Q: The target is a DUF6894 domain-containing protein from Hyphomicrobiales: MPRFFIDTDDGDTFVEDDEGLDLPDSEAAREIALRALPDIARDKMPDGDDRTFRASVRDETAAVIYEATLTLAGGWKVDRPPS
The starting minibinder is: NVEEKEEEIEFEEGEKLTVKVEISEDEDGNDRTVKKIGIIELPFDYLSTTITMEDTRFNEELSLEEIFEKAKEFYIELYEFFKEAKEEELKKAQ

Structure prediction before any mutation:
Amino acid sequence: MPRFFIDTDDGDTFVEDDEGLDLPDSEAAREIALRALPDIARDKMPDGDDRTFRASVRDETAAVIYEATLTLAGGWKVDRPPS
Amino acid sequence: NVEEKEEEIEFEEGEKLTVKVEISEDEDGNDRTVKKIGIIELPFDYLSTTITMEDTRFNEELSLEEIFEKAKEFYIELYEFFKEAKEEELKKAQ
Repeated sequence: MPRFFIDTDDGDTFVEDDEGLDLPDSEAAREIALRALPDIARDKMPDGDDRTFRASVRDETAAVIYEATLTLAGGWKVDRPPS
Repeated sequence: NVEEKEEEIEFEEGEKLTVKVEISEDEDGNDRTVKKIGIIELPFDYLSTTITMEDTRFNEELSLEEIFEKAKEFYIELYEFFKEAKEEELKKAQ
């Protein structure tokens, strides 16, 4: 199985994948990277702050073969409700 | 050359998903780039959130229509995921 490396950036920290994953093809790697972004972003959405998340897939030659970006943009329209 | 398709879906007042797919090819028609964009708008009374997701891949075997329909299906799932997450957070705020 070919090996792929999935890097992520949550807007503060870039995490380079040093181990990689053995996957059947590049489409499998793309699916993992694409699905990671909503999961990472979910906890940040309620804050109402701007934030950009990135994921990329590298192959065994270190070439980037896929990139995805998720951006949160927002703000409070009124005072935040009391908790 | 560039081909594109875009659709806006309004689920409820002010809650929208925009799906856009652009396909571009080099001058020889050999390198085909597919850009997919989903924009989700979730305006609540006191909070406004816009979520934009964008990805790029090469896919010469699928038509614009096929790519667009698959992208729309994915972004509808994404809309529901974030709407549920937003509603869960609003429950905490009472």

A: All structures and binding effects here come from computation rather than measurement.

Q: How do the binder replacements isoleucine 51 to valine, aspartate 55 to glutamate and alanine 85 to leucine affect affinity?

A: Predicted affinity increases, and this variant becomes the reference, the design to build on and compare against. On the binder's pairing strand, Val51 trades target Leu70 for Trp76, while Glu55 keeps the salt bridge to target Arg30 and adds a hydrogen bond to Tyr66. On the binder's helix, Leu85 reaches target Met45. The longer side chains may fit better, though their contributions cannot be separated.

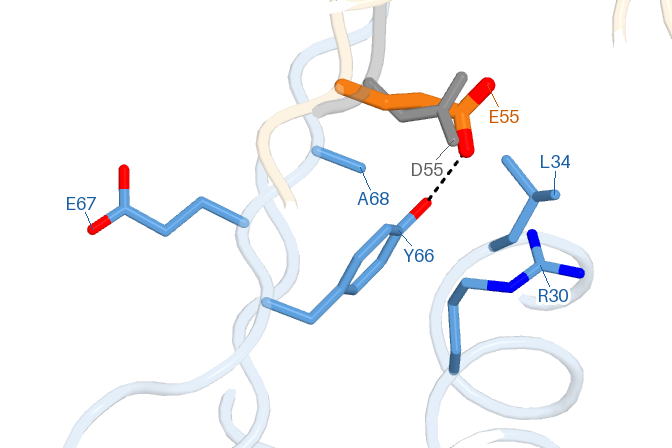
Aspartate 55 to glutamate near target Arg30, Leu34 and Tyr66, with the old side chain gray, the new one orange and target residues blue. Each close-up shows one of several predicted models, with close polar atoms joined by dashes; only those that persist from model to model count as bonds in the text.

Q: For leucine 47 to phenylalanine with glutamate 55 to lysine, which way does binding move?

A: Downward: predicted binding deteriorates. Binder Lys55 still lies against target Leu34 and Tyr66 but loses the salt bridge and hydrogen bond. A positive charge probably sits poorly beside target Arg30. On the same strand, binder Phe47 exchanges target Val78 for Trp76.

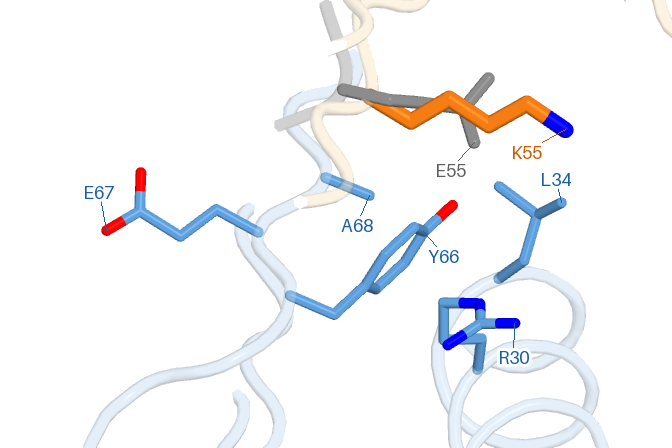
Glutamate 55 to lysine, with target Arg30, Leu34 and Tyr66.

Q: Do methionine 53 to tryptophan and leucine 78 to methionine leave binding unchanged?

A: Yes, predicted binding is about the same, so the reference stays. Binder Trp53 holds target Leu34 and Leu70 but not Leu37, and Met78 on the helix preserves the contact with target Pro38. Binder Glu55 loses its salt bridge, with no evident net cost. Both replacements are hydrophobic, which may explain the tolerance.

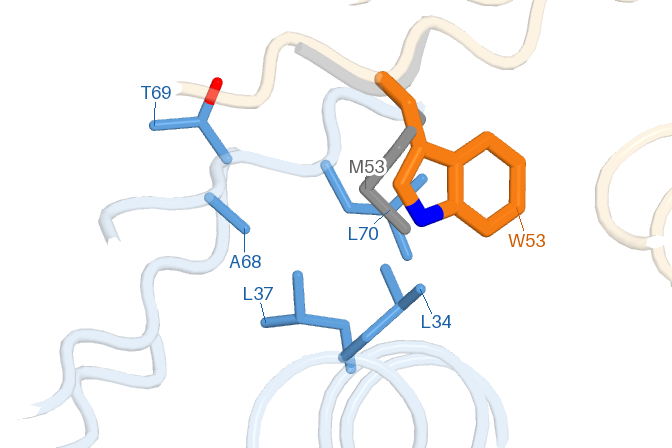
Methionine 53 to tryptophan, with target Leu34, Leu37 and Leu70.

Q: Does a variant with methionine 53 to glutamine, glutamate 55 to leucine and phenylalanine 81 to leucine retain, exceed or fall short of the reference's binding?

A: It is predicted to fall far short. The binder shifts, its Gln53 leaves the target's leucine patch for Tyr66, and its Leu55 cannot bridge to target Arg30. Binder Leu81 still meets target Pro38 and Arg42. Both strand replacements seem mismatched: one is polar where the target is greasy, the other greasy beside a charge.

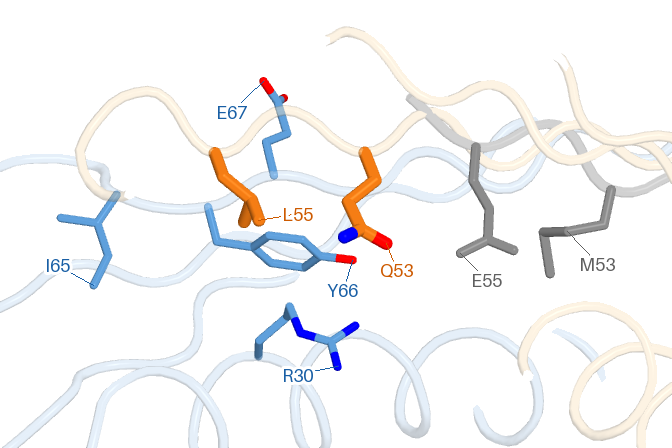
Methionine 53 to glutamine and glutamate 55 to leucine near target Arg30 and Tyr66, with the old binder laid onto the new pose.

Q: Does the binder lose affinity with threonine 52 to lysine, glutamate 55 to aspartate and glutamate 89 to leucine?

A: Yes, a loss is predicted. Binder Asp55 keeps the hydrogen bond to target Tyr66 but misses Arg30, perhaps because it is shorter. Binder Lys52 maintains backbone pairing with target Thr71, and Leu89 on the helix touches target Pro46 as well as Met45.

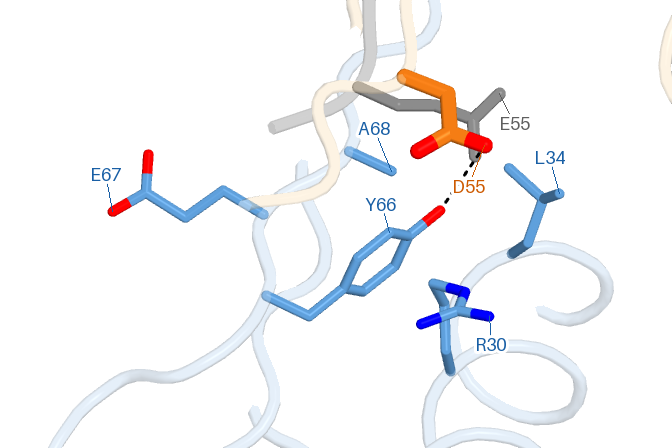
Glutamate 55 to aspartate, with target Arg30, Leu34 and Tyr66.

Q: What effect do lysine 70 to isoleucine and phenylalanine 74 to tyrosine have on affinity?

A: None is discernible in the prediction, and neither is kept. Both lie on the binder's helix. Lys70 only grazes target Glu27, so probably little is lost when isoleucine makes no lasting contact. Binder Tyr74 stays against target Leu34 but lets go of Arg35.

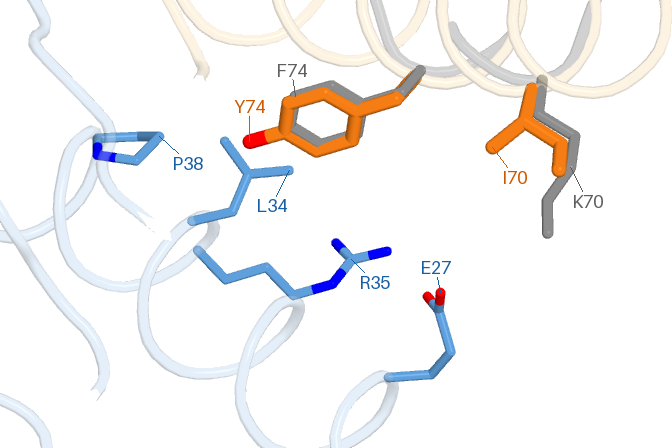
Phenylalanine 74 to tyrosine and lysine 70 to isoleucine, with target Glu27, Leu34 and Arg35.

Q: In which direction does binding go with methionine 53 to arginine, glutamate 55 to threonine and alanine 93 to leucine?

A: Sharply downward, by prediction. The binder repositions, and its Arg53 pairs with the backbone of target Thr69 instead of covering the leucines, a patch likely to disfavor charge. Binder Thr55 loses the links to target Arg30 and Tyr66, and Leu93 on the helix loses target Val78.

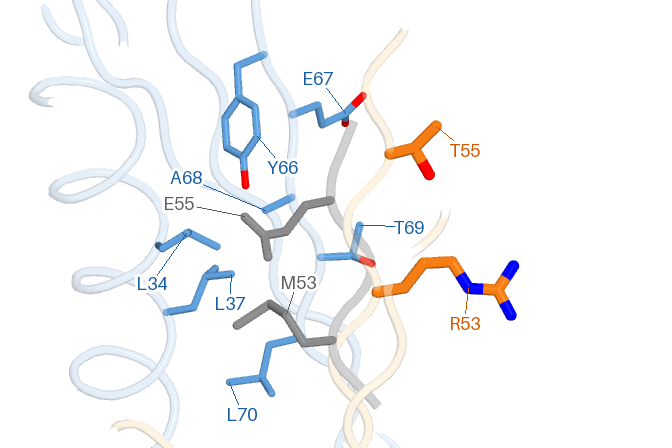
Methionine 53 to arginine and glutamate 55 to threonine, with target Leu34, Leu37, Tyr66 and Leu70.

Q: Is binding unchanged by glutamate 54 to leucine and phenylalanine 82 to tyrosine?

A: No, predicted binding drops steeply. Phe82 on the binder's helix nestles among target Pro38, Ala41, Leu70, Leu72 and Trp76, whereas tyrosine finds no stable contact and the binder moves. Binder Leu54 keeps the backbone bond to target Thr69. The likelier cause is therefore a hydroxyl that this nonpolar pocket cannot accommodate.

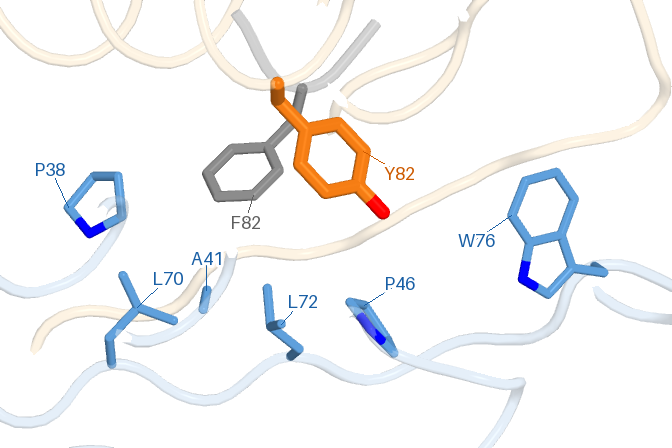
Phenylalanine 82 to tyrosine, with target Pro38, Ala41, Leu70, Leu72 and Trp76.

Q: With valine 51 to leucine, glutamate 55 to aspartate and phenylalanine 81 to leucine, does binding match, exceed or trail the reference?

A: Modelled binding trails it by a wide margin. The binder sits differently, its Leu51 touching target Leu70 instead of Leu72 and Trp76. Binder Asp55 only rests on target Tyr66, and binder Leu81 loses target Arg42. Conservative replacements can evidently disturb the fit, though none is singled out here.

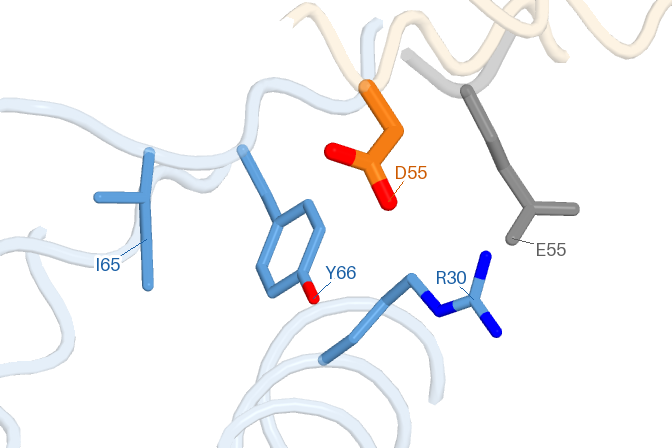
Glutamate 55 to aspartate near target Arg30, Ile65 and Tyr66, with the old binder superimposed on the new pose.

Q: Do methionine 53 to asparagine and glutamate 54 to phenylalanine cost affinity?

A: Yes, a large loss is expected. The binder is displaced, its Asn53 merely brushes the target, and its Phe54 no longer pairs with target Thr69. A short polar side chain probably cannot stand in for methionine on the target's leucines.

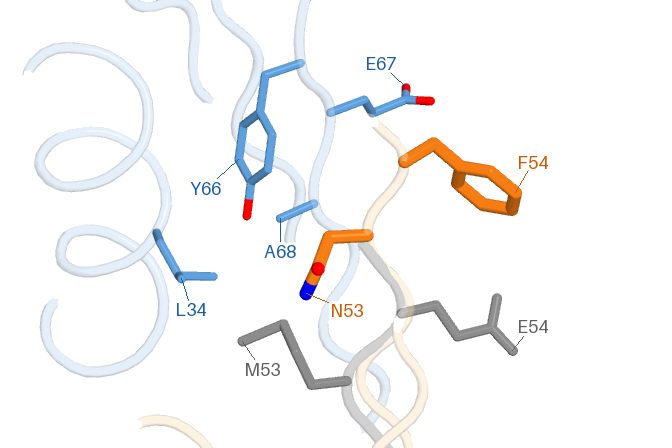
Methionine 53 to asparagine and glutamate 54 to phenylalanine near target Leu34, Tyr66 and Glu67, with the old binder overlaid on the new pose.

Q: How does affinity respond to leucine 47 to tyrosine, methionine 53 to leucine and phenylalanine 74 to aspartate?

A: Computed affinity increases, making this variant the reference. Binder Asp74 forms salt bridges with target Arg30 and Arg35, which phenylalanine cannot, and binder Lys70 gains one with target Glu31. Binder Leu53 keeps target Leu34 and Leu70, while binder Tyr47 keeps only target Gly75. The new charge pairs are a plausible cause, but the replacements arrive together.

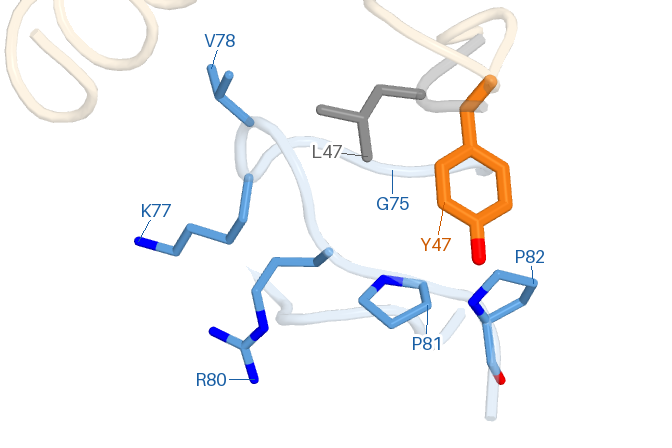
Leucine 47 to tyrosine, with target Gly75, Lys77 and Val78.

Q: Which way does binding go for aspartate 45 to phenylalanine with glutamate 55 to aspartate?

A: Downward, in the prediction. Binder Asp55 retains its bonds to target Arg30 and Tyr66 but trades Leu34 for Ala68, and binder Lys70 loses its salt bridge. Position 45, in a binder loop, only skims target Lys77 either way. Glutamate may thus offer packing as well as charge.

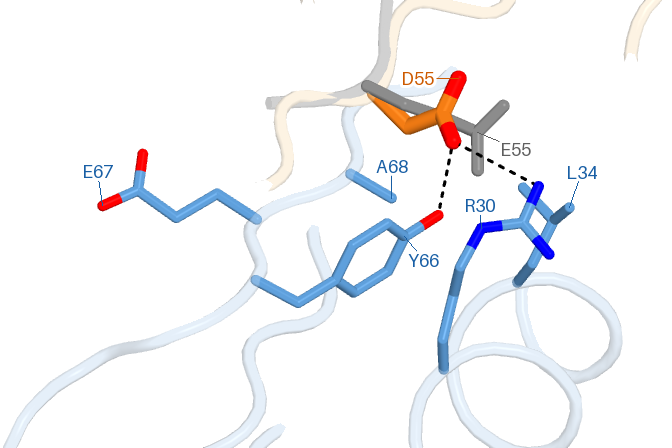
Glutamate 55 to aspartate, with target Arg30, Leu34, Tyr66 and Ala68.

Q: Do threonine 50 to phenylalanine, threonine 56 to methionine and phenylalanine 81 to histidine leave binding as it is?

A: No, predicted binding goes down. The two strand positions keep their backbone bonds to target Ala73 and Glu67, while binder His81 holds target Pro38 but loses Arg42. That thinner packing may matter, as may removing threonines, which favor strands.

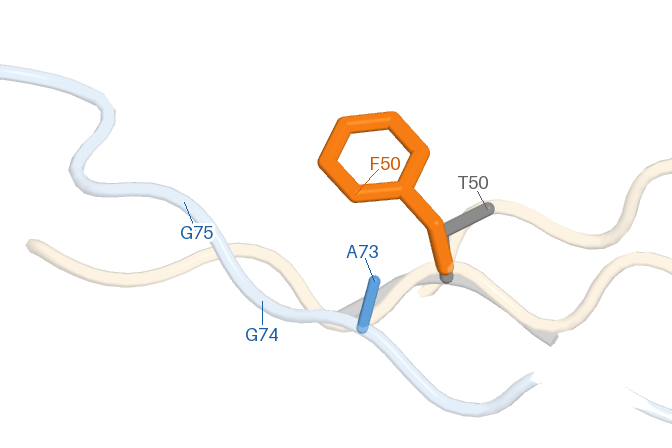
Threonine 50 to phenylalanine, with target Ala73, Gly74 and Gly75.

Q: Does combining tyrosine 47 to arginine, glutamate 54 to aspartate and phenylalanine 58 to tryptophan retain, exceed or fall short of the reference's binding?

A: It roughly retains it, as modelled, and the reference stands. Binder Arg47 adds a salt bridge to target Asp79 and a hydrogen bond to the Lys77 backbone. Along the binder's strand, Asp54 still pairs with target Thr69, and Trp58 spreads from target Ile65 onto Val64, Tyr66 and Glu67. The contacts do not explain why no gain follows.

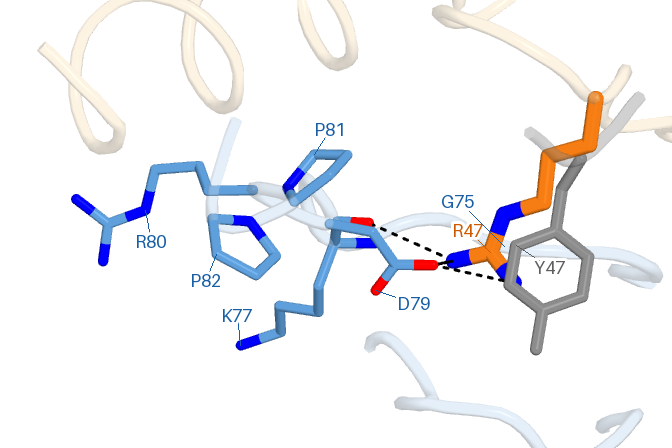
Tyrosine 47 to arginine, with target Gly75, Lys77 and Asp79.

Q: Is affinity lost with valine 51 to tyrosine and leucine 53 to tyrosine?

A: Yes, computed affinity falls. Binder Tyr53 adds target Leu37, but binder Tyr51 loses target Leu70, and binder Phe82 loses target Leu72. Two bulky rings with hydroxyls may crowd this hydrophobic region.

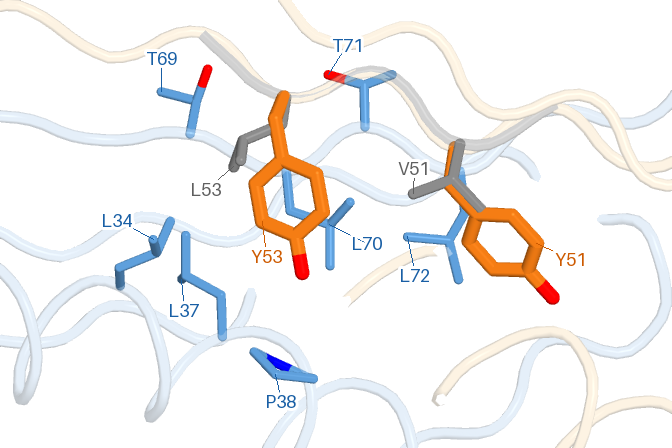
Leucine 53 to tyrosine and valine 51 to tyrosine, with target Leu34, Leu37, Leu70 and Leu72.

Q: What do glutamate 15 to alanine and arginine 57 to glutamine do to affinity?

A: Predicted affinity increases, and this variant is now the reference. Arg57 on the binder's strand bonds to target Ser26 and Glu27 but sits close to the like-charged Arg30. Glutamine gives up those bonds and rests against target Arg30 and Tyr66, so relief of repulsion may outweigh the loss. Binder position 15, on another strand, stays clear of the target, though an indirect effect is possible.

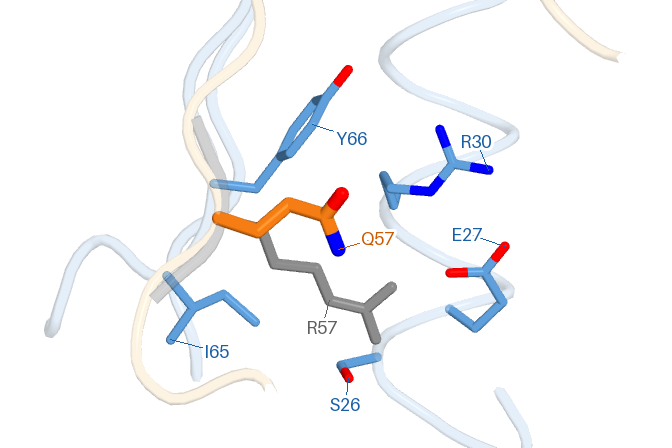
Arginine 57 to glutamine, with target Ser26, Glu27, Arg30 and Tyr66.

Q: For tyrosine 47 to aspartate, leucine 53 to alanine and glutamate 55 to aspartate, what is the direction of any change?

A: Downward: binding is expected to weaken. Binder Asp47 loses target Val78 and scarcely reaches Gly75. Binder Ala53 largely vacates the leucine patch, and binder Asp55 loses its salt bridge and hydrogen bond. Each side chain shrinks, probably leaving a looser fit.

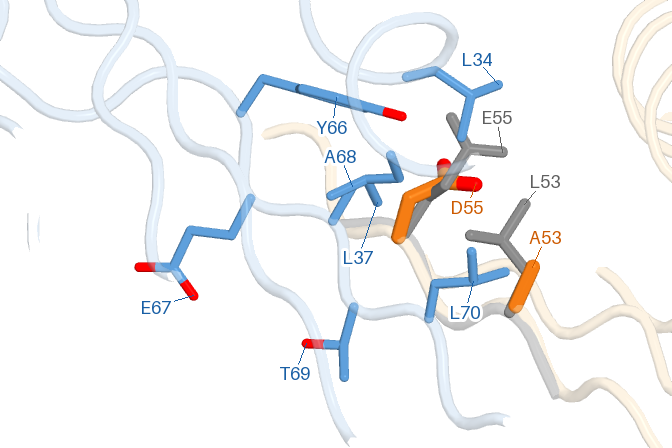
Glutamate 55 to aspartate and leucine 53 to alanine, with target Leu34, Tyr66 and Leu70.

Q: Which design comes out best overall?

A: The current reference, predicted to bind far better than the start, with a confidently modelled interface. It carries Ala15, Tyr47, Val51, Leu53, Glu55, Gln57, Asp74 and Leu85: NVEEKEEEIEFEEGAKLTVKVEISEDEDGNDRTVKKIGIIELPFDYYSTTVTLEETQFNEELSLEEIFEKAKEDYIELYEFFKELKEEELKKAQ

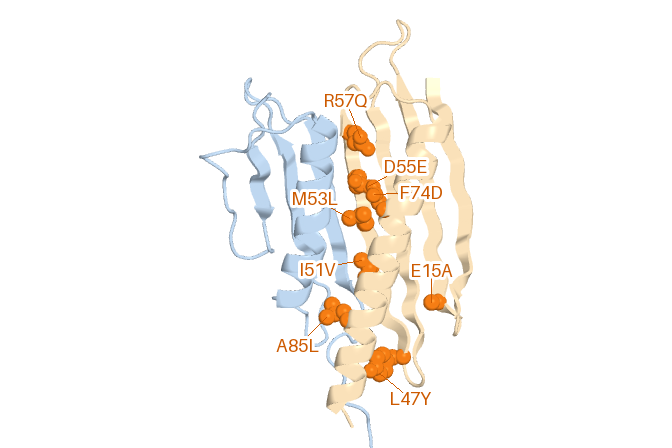
The final complex, with the target pale blue, the binder pale orange and side chains that differ from the start as orange spheres.

Q: What does this target want from a binder?

A: The predictions favor a strand whose backbone, at binder positions 50, 52, 54, 56 and 58, pairs with the target from Ala73 to Ile65. They also favor a hydrophobic center, with compact valine at binder position 51 and leucine or methionine at 53. The binder's helix completes it, with Phe82 in the nonpolar pocket and Phe81 and Leu85 over target Pro38, Arg42 and Met45. Around target Arg30 and Arg35, the preferred binder residues are glutamate at 55, aspartate at 74 and neutral glutamine at 57.

Variants fare worse with polar or tiny side chains at binder position 53, anything in place of Glu55, larger residues in place of Val51, leucine or histidine at 81, or tyrosine at 82. Because every variant combines replacements, these preferences are inferred, and those that recur, at 53 and 55, have the most support.